The site on this target, a BspA family leucine-rich repeat surface protein from a Clostridiales bacterium, poses a mixed chemical problem. A loop offers hydrophobic side chains and backbone hydrogen-bonding groups, while acidic and basic residues lie around it. A binder has to cover the greasy part without burying polar groups that have no partner.

Target sequence: MTEIPSNLFKYNTEVESFLSIFNSCESLKNIPRNLINNNSKIKDVRSMFYKCKELETIPIEIINKVMNGLIDYECMFYGCTKADNYNNLAEEFKKPY

The starting binder is a 125-residue nanobody: QVQLQESGGGLVQPGGSLRLSCAASGFTFPISKMGWFRQAPGKEREFVAASNLRYGSTNYADSVKGRFTISTDNAKNTVYLQMNSLNSGDTAVYYCAAKVARPSGGGGYSYDIYWGQGTQVTVSS

Folding the sequences together gives this model.
């Protein structure tokens, strides 16, 4: 998978977990900034993009949504070391718990 | 009965400090995160700070970073919010919230968030 459609989760309004759903999508270069905009019941995104090694940037909109609440986000971006803002991420995103 | 009880709100002058407390009781599953949200009149409830009770990490809304400190006493299921350098933009009802992960019938977890009744913080010159 090299890209994710921006409307992929548009109708998953009741989903509570995206745990590991793109784990090791090693060809994925970009994440749509609005990917989880319609998912107001999300509680867990741990490892969602674990080892997406080709990811070029991590949208600040997604970072802010998961951090500005009580969502579990540990390991969400572990191994996304090509991303231009990887070093600025909170450590919880980058540890292999 | 699950309860979250906030305390420590009140009236304070700009530049002053307050310490909020939130004690949790009646929970049958471990609390994984606790946090503070606030709601000013006519505005949406907004995130203030959270603590991960399992790992001890914290995160803050940009508007309070450097001024507010969240801390926890895990033995008592209590979270605190130390609020320094208060200004009029901090006037709001402050709500404690607790997140619980419960085993579900499908082999995963179900997550619930519980809310306190709120404590008023008023910053006036």
């Amino acid at each position: 998978m090299t890209e994710i459609p921006s409307n992929l989760f548009k109708y998953n309004t009741e989903v509570e977990s995206f745990l590991s759903i793109f784990n090791s999508c090693e060809s994925l270069k970009n994440i749509p900034r609005n990917l989880i905009n319609n998912n107001s019941k999300i509680k867990d995104v741990r490892s969602m993009f674990y080892k997406c090694k080709e990811l070029e940037t991590i949208p600040i909109e997604i970072i802010n949504k998961v951090m500005n609440g009580l969502i579990d986000y540990e390991c969400m971006f572990y191994g996304c070391t090509k991303a231009d803002n990887y070093n600025n991420l909170a450590e919880e995103f980058k540890k292999p718990y | 009965q699950v309860q979250l009880q906030e305390s420590g709100g009140g009236l304070v002058q700009p530049g002053g400090s307050l310490r909020l407390s939130c004690a949790a009781s009646g929970f049958t599953f471990p609390i994984s995160k606790m946090g503070w949200f606030r709601q000013a009149p006519g505005k949406e409830r907004e995130f203030v700070a959270a603590s991960n009770l399992r790992y001890g990490s914290t995160n803050y809304a940009d508007s309070v970073k450097g001024r507010f400190t969240i801390s926890t006493d895990n033995a008592k299921n209590t979270v605190y919010l130390q609020m320094n350098s208060l200004n009029s933009g901090d006037t709001a009802v402050y709500y404690c919230a607790a997140k619980v992960a419960r085993p579900s019938g499908g082999g995963g977890y179900s997550y619930d968030i519980y809310w306190g009744q709120g404590t008023q913080v008023t910053v006036s010159s």

All structures and binding outcomes here are computed predictions, not experimental measurements. Numbering runs sequentially along each chain, without an antibody scheme.

At the start, the binder's K33, F37, K99 and I113 gather around target L70. CDR2 reaches target M67, E74 and E92, while Y111 in CDR3 rests on target K43 and D44. Each variant is built on and compared with the baseline, the best design so far.

## Variant 1: S110H and I113Q

With S110H and I113Q in CDR3, predicted affinity decreases sharply. I113 lies against target K43 and L70, whereas glutamine keeps only L70, and H110 finds no steady partner. Binder N52 also loses its hydrogen bond to target E74. A polar amide may suit this hydrophobic spot poorly, though the two replacements cannot be separated.

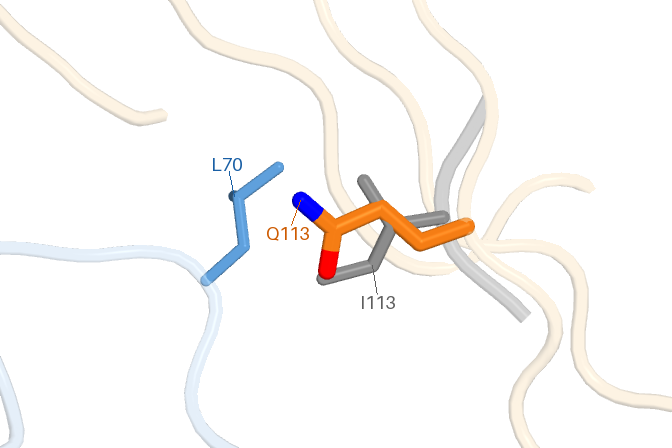
I113Q near target L70, with the old binder overlaid on the new pose, the old side chain gray, the new one orange and target residues blue. These views use one predicted model apiece and draw its polar contacts as dashes; the text goes by what most predictions agree on, which may be fewer bonds.

## Variant 2: G35L and S110G

Combining G35L in CDR1 with S110G scores far below the baseline. G35 only grazes target L70. Leucine reaches target G69, but binder K33 loses both its contact with L70 and its hydrogen bond to the target's I71 backbone. G110 has no lasting contact, so crowding at 35 is the likelier explanation.

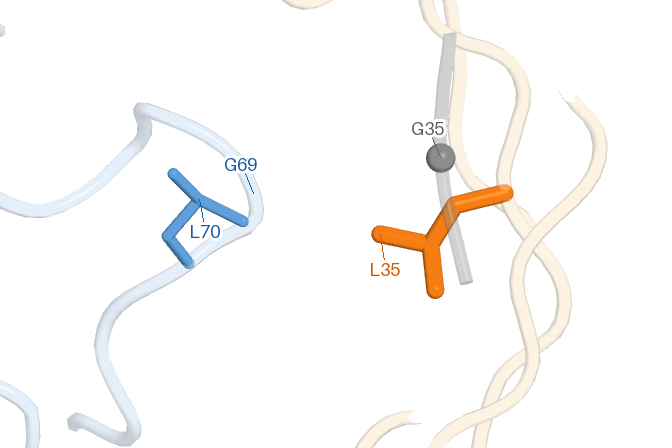
G35L with target G69 and L70.

## Variant 3: N59S and I113N

The variant carrying N59S in CDR2 and I113N is predicted to bind much worse. N59 normally sits against target M67 and hydrogen-bonds to its backbone, while I113 covers target K43 and L70. Serine has less reach and asparagine is a poor hydrophobic cover, but no reliable pose emerges to show which matters.

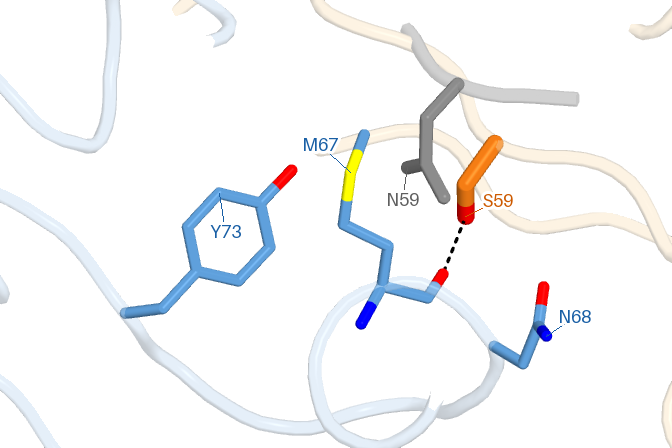
N59S with target M67, N68 and Y73.

## Variant 4: N59I

N59I alone brings a large decrease in predicted affinity. Isoleucine is close to asparagine in size, but its side chain cannot hydrogen-bond to the target's M67 backbone. That is a plausible cause, although the modelled complex is too uncertain to inspect.

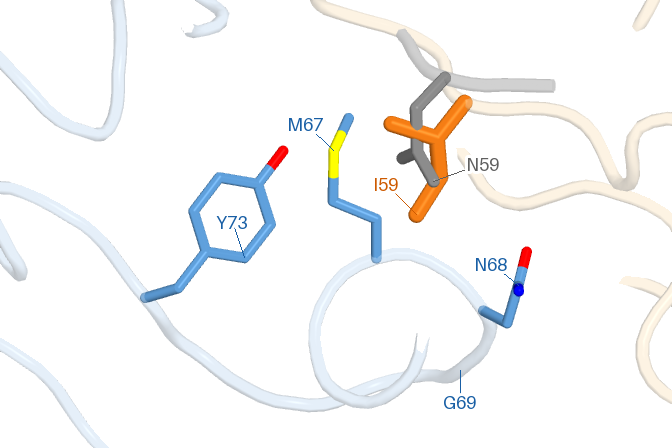
N59I with target M67, N68, G69 and Y73.

## Variant 5: Y55L

Y55L in CDR2 leaves predicted affinity essentially unchanged, and the baseline stays. Tyrosine touches target E74 and Y97, while leucine keeps only E74. Neither the ring nor its contact with Y97 appears essential here.

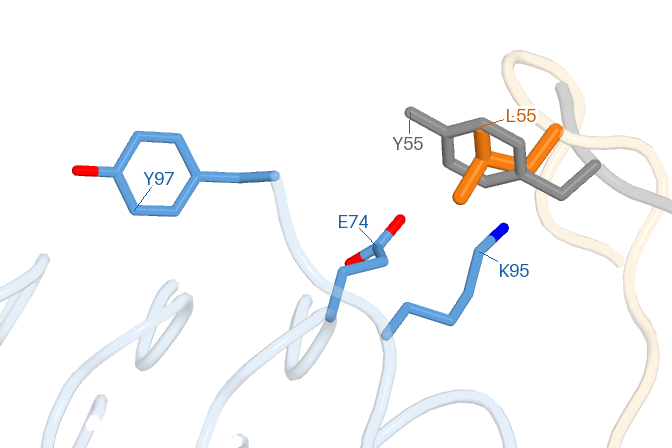
Y55L with target E74, K95 and Y97.

## Variant 6: Y55R and N59Q

Together, Y55R and N59Q score below the baseline. R55 lies against target E74 without forming a salt bridge. Q59 keeps the bond to the target's M67 backbone and reaches G69 and Y73, but no longer packs against M67, and binder S57 loses its hydrogen bond to target E92. The longer amide may fit less well, or the arginine may be responsible.

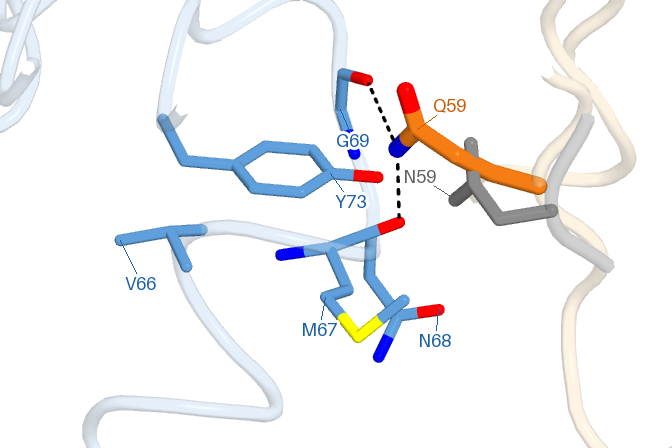
N59Q with target V66, M67, N68, G69 and Y73.

## Variant 7: S57Y

With S57Y in CDR2, predicted affinity increases, and this becomes the baseline. Serine contacts and hydrogen-bonds to target E92, whereas tyrosine spreads across E91, E92 and K95. Charged side chains have hydrocarbon stems, which an aromatic ring can cover. E92 also gains new polar partners, a salt bridge from binder K33 and a hydrogen bond from binder N52. The benefit probably combines broader packing with this rearrangement.

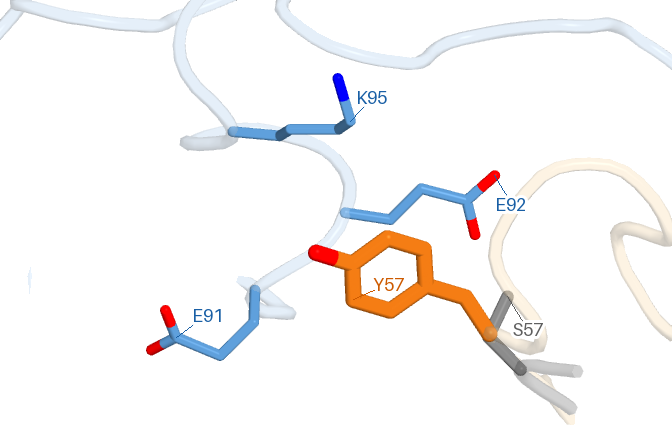
S57Y with target E91, E92 and K95.

## Variant 8: N59I

On the baseline containing Y57, N59I is predicted to bind far worse. Asparagine here hydrogen-bonds to target Y73 as well as the M67 backbone, while isoleucine merely rests against Y73. The pose shifts: binder K33 trades its salt bridge with target E92 for one with D72, and binder N52 loses its bond to E92. This suggests that N59 helps position the whole CDR2 side.

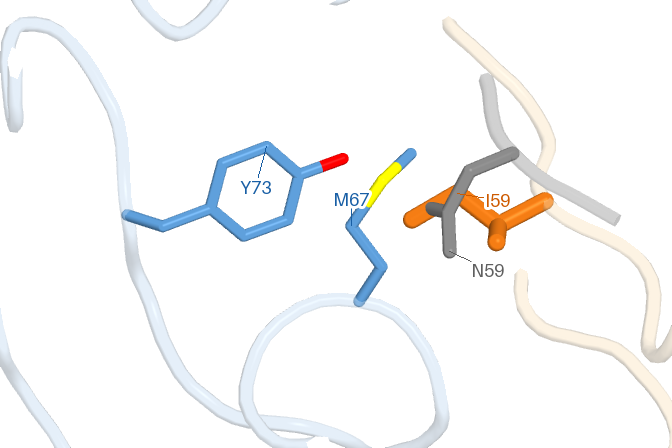
N59I with target M67 and Y73.

## Variant 9: Y57G and Y109S

Predicted affinity falls steeply with Y57G plus Y109S in CDR3. Glycine gives up the ring's coverage of target E91, E92 and K95, and the salt bridge from binder K33 to E92 disappears. Y109 only brushes target E16 and serine makes no steady contact, so the visible damage points mainly to position 57.

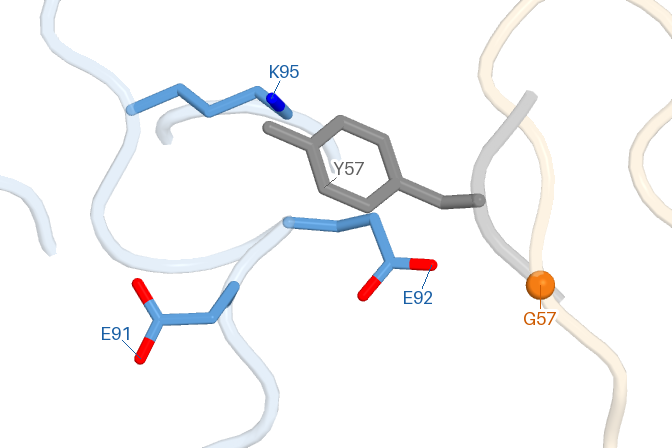
Y57G with target E91, E92 and K95.

## Variant 10: K33R and S110F

K33R in CDR1, paired with S110F, scores above the baseline and is carried forward. Like lysine, arginine touches target L70, bonds to the I71 backbone and pairs with E92. It also lies against Y73 and forms a salt bridge with D72, which binder R54 gives up. Its broad guanidinium group can serve several acceptors at once. F110 has no stable contact, making R33 the likelier contributor, though it is not tested alone.

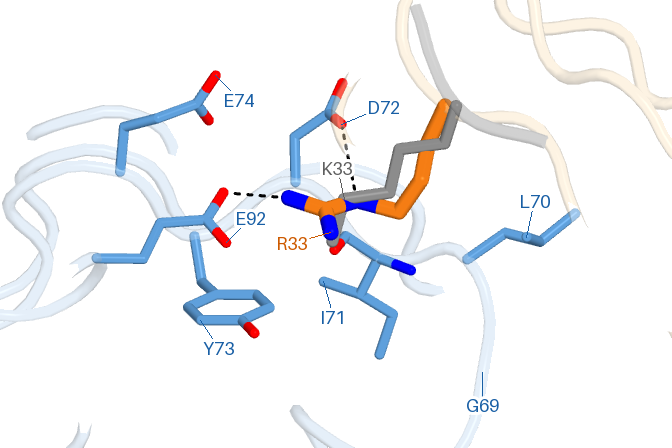
K33R with target L70, I71, D72, Y73 and E92.

## Variant 11: G35D

G35D by itself lowers predicted affinity greatly. It puts a carboxylate where glycine sits at the edge of target L70, and no trustworthy pose results. Both the added bulk and the cost of burying a charge beside leucine could contribute.

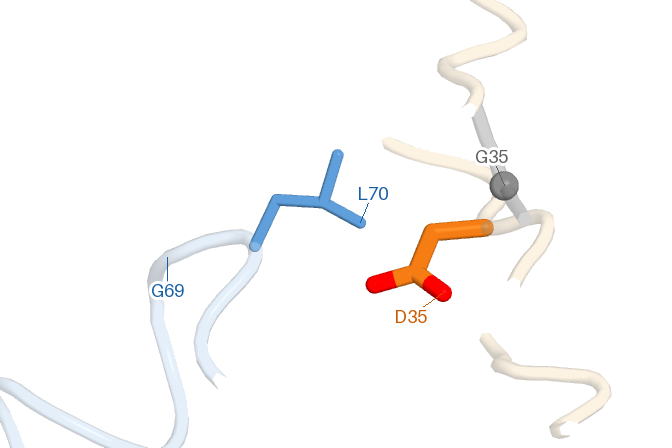
G35D with target G69 and L70.

## Variant 12: G35F and Y57D

The pair G35F and Y57D is predicted to bind worse. F35 gains contact with target L70, but the pose moves and binder R33 loses L70 and its salt bridge to target D72. D57 touches target A90 and bonds to the E91 backbone, abandoning the tyrosine's packing on E91, E92 and Y97. Crowding at 35 and an acid placed near glutamates are both plausible costs.

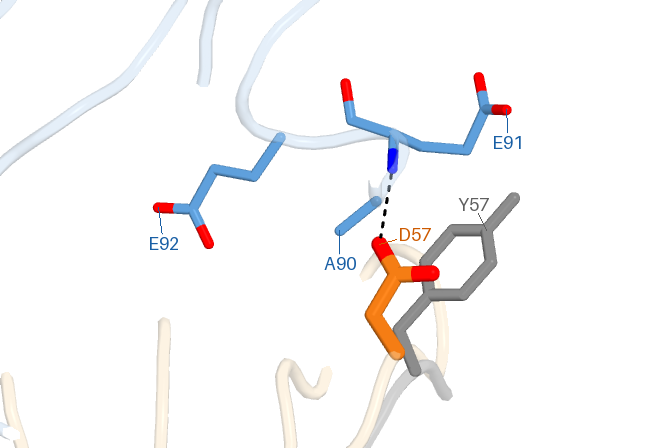
Y57D with target A90, E91 and E92, the old binder overlaid on the new pose.

## Variant 13: K99H and F110K

Predicted affinity increases with K99H and F110K in CDR3, giving a new baseline. Histidine keeps lysine's packing on target K43 and L70 and its bond to the K43 backbone, but loses the L70 backbone bond and the D72 salt bridge. Meanwhile, binder R54 regains D72, and binder R33 adds a salt bridge to target E74.

A mostly neutral ring may leave the acids to those arginines. K110 has no steady contact, but its charge could act at a distance, so the credit remains unassigned.

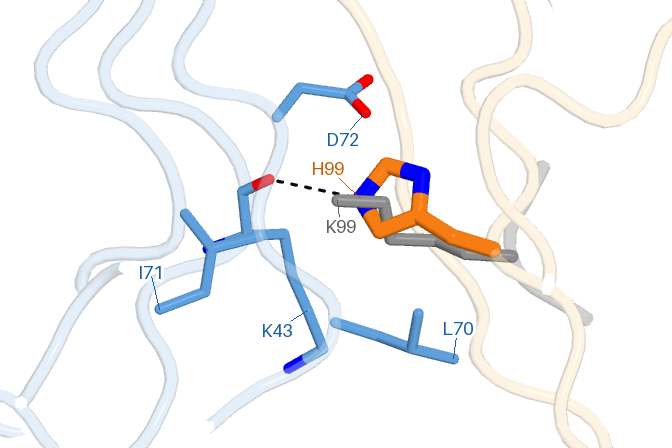
K99H with target K43, L70, I71 and D72.

## Variant 14: S32M

S32M in CDR1 scores below the baseline. Serine hydrogen-bonds to target D72, while methionine only skims D72 and R46. The salt bridges from binder R33 to target E74 and from binder R54 to D72 also vanish. The small hydroxyl seems to support the surrounding polar network.

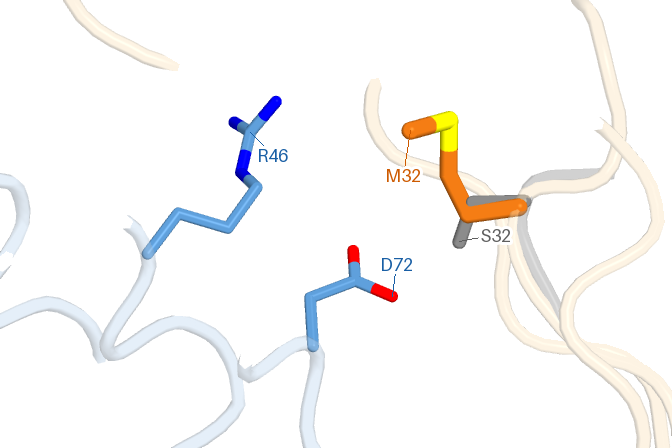
S32M with target R46 and D72.

## Variant 15: A98Q and Y111H

With A98Q and Y111H in CDR3, predicted affinity decreases. Position 98 stays in marginal contact with target L70. Y111 spans target E16, S17, K43 and D44 and hydrogen-bonds to D44, whereas histidine keeps only the packing on K43 and D44. Binder N59 and H99 also lose their bonds to the target backbone. The shorter ring is a reasonable suspect, though Q98 may contribute.

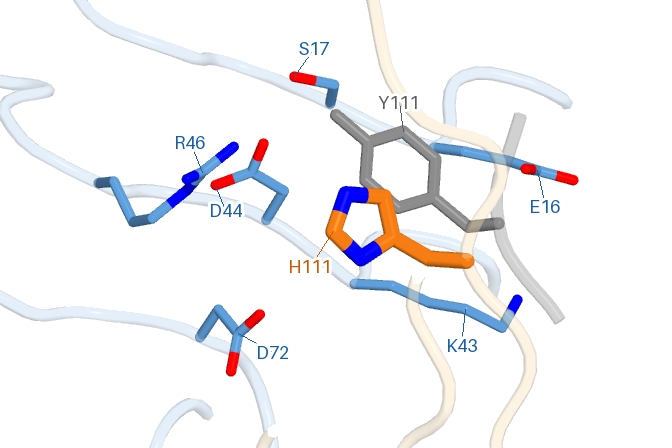
Y111H with target E16, S17, K43 and D44.

## Variant 16: R33Y and H99K

Combining R33Y with H99K is predicted to bind much worse. Tyrosine retains contact with target L70 and the I71 backbone bond, but cannot replace arginine's salt bridges to D72, E74 and E92. K99 recovers its D72 salt bridge and L70 backbone bond, apparently without compensating. Since earlier baselines tolerate K99, losing the charge at 33 probably matters more.

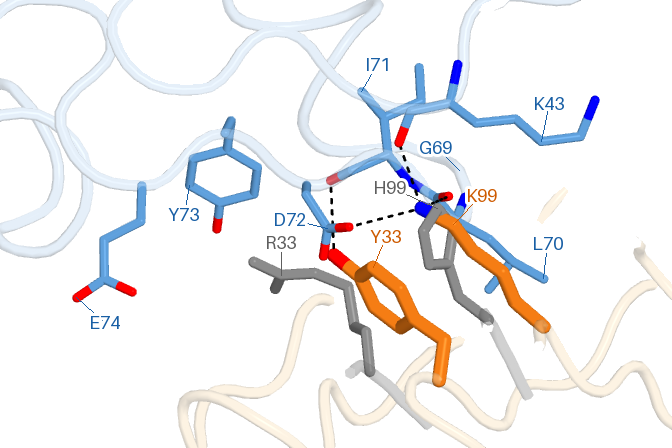
R33Y and H99K with target K43, L70, I71, D72 and E74.

## Variant 17: R33K and Y57S

Restoring the starting residues with R33K and Y57S lowers predicted affinity. Lysine keeps the target's I71 backbone and E92, but loses L70, Y73, D72 and E74. Serine offers a hydrogen bond to E92 in place of the ring's broad packing. Both losses fit the earlier variants, though their shares are unknown.

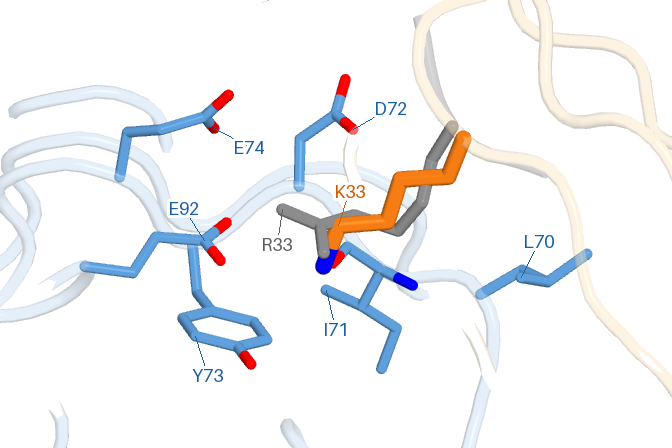
R33K with target L70, I71, D72, Y73, E74 and E92.

## What this target wants from a binder

The best design is variant 13, which carries K33R, S57Y, K99H and S110K. It is predicted to bind far better than the start, with a confidently modelled interface.

Final sequence: QVQLQESGGGLVQPGGSLRLSCAASGFTFPISRMGWFRQAPGKEREFVAASNLRYGYTNYADSVKGRFTISTDNAKNTVYLQMNSLNSGDTAVYYCAAHVARPSGGGGYKYDIYWGQGTQVTVSS

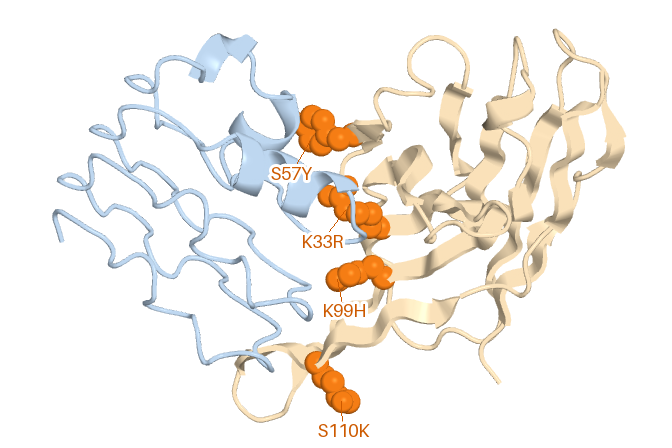
The whole final complex, with the target pale blue, the binder pale orange and side chains that differ from the start as orange spheres.

The predictions favor a close cover over target L70, supplied by binder R33, F37, H99 and I113, with glycine left at 35. Around it, they favor arginine at 33 to engage target D72, E74 and E92, supported by binder S32, N52 and R54. Binder Y57 provides an aromatic face for target E91, E92 and K95, N59 a short amide for the M67 backbone and Y73, and Y111 a long ring with a hydroxyl for K43 and D44.

Position 55 tolerates leucine, and 110 makes no steady contact. The single replacements argue against a hydrophobic residue at 32 or 59 and an acid at 35. Less directly, the paired ones argue against bulk at 35, a neutral residue at 33, small or acidic residues at 57, a shorter ring at 111 and polar residues at 113.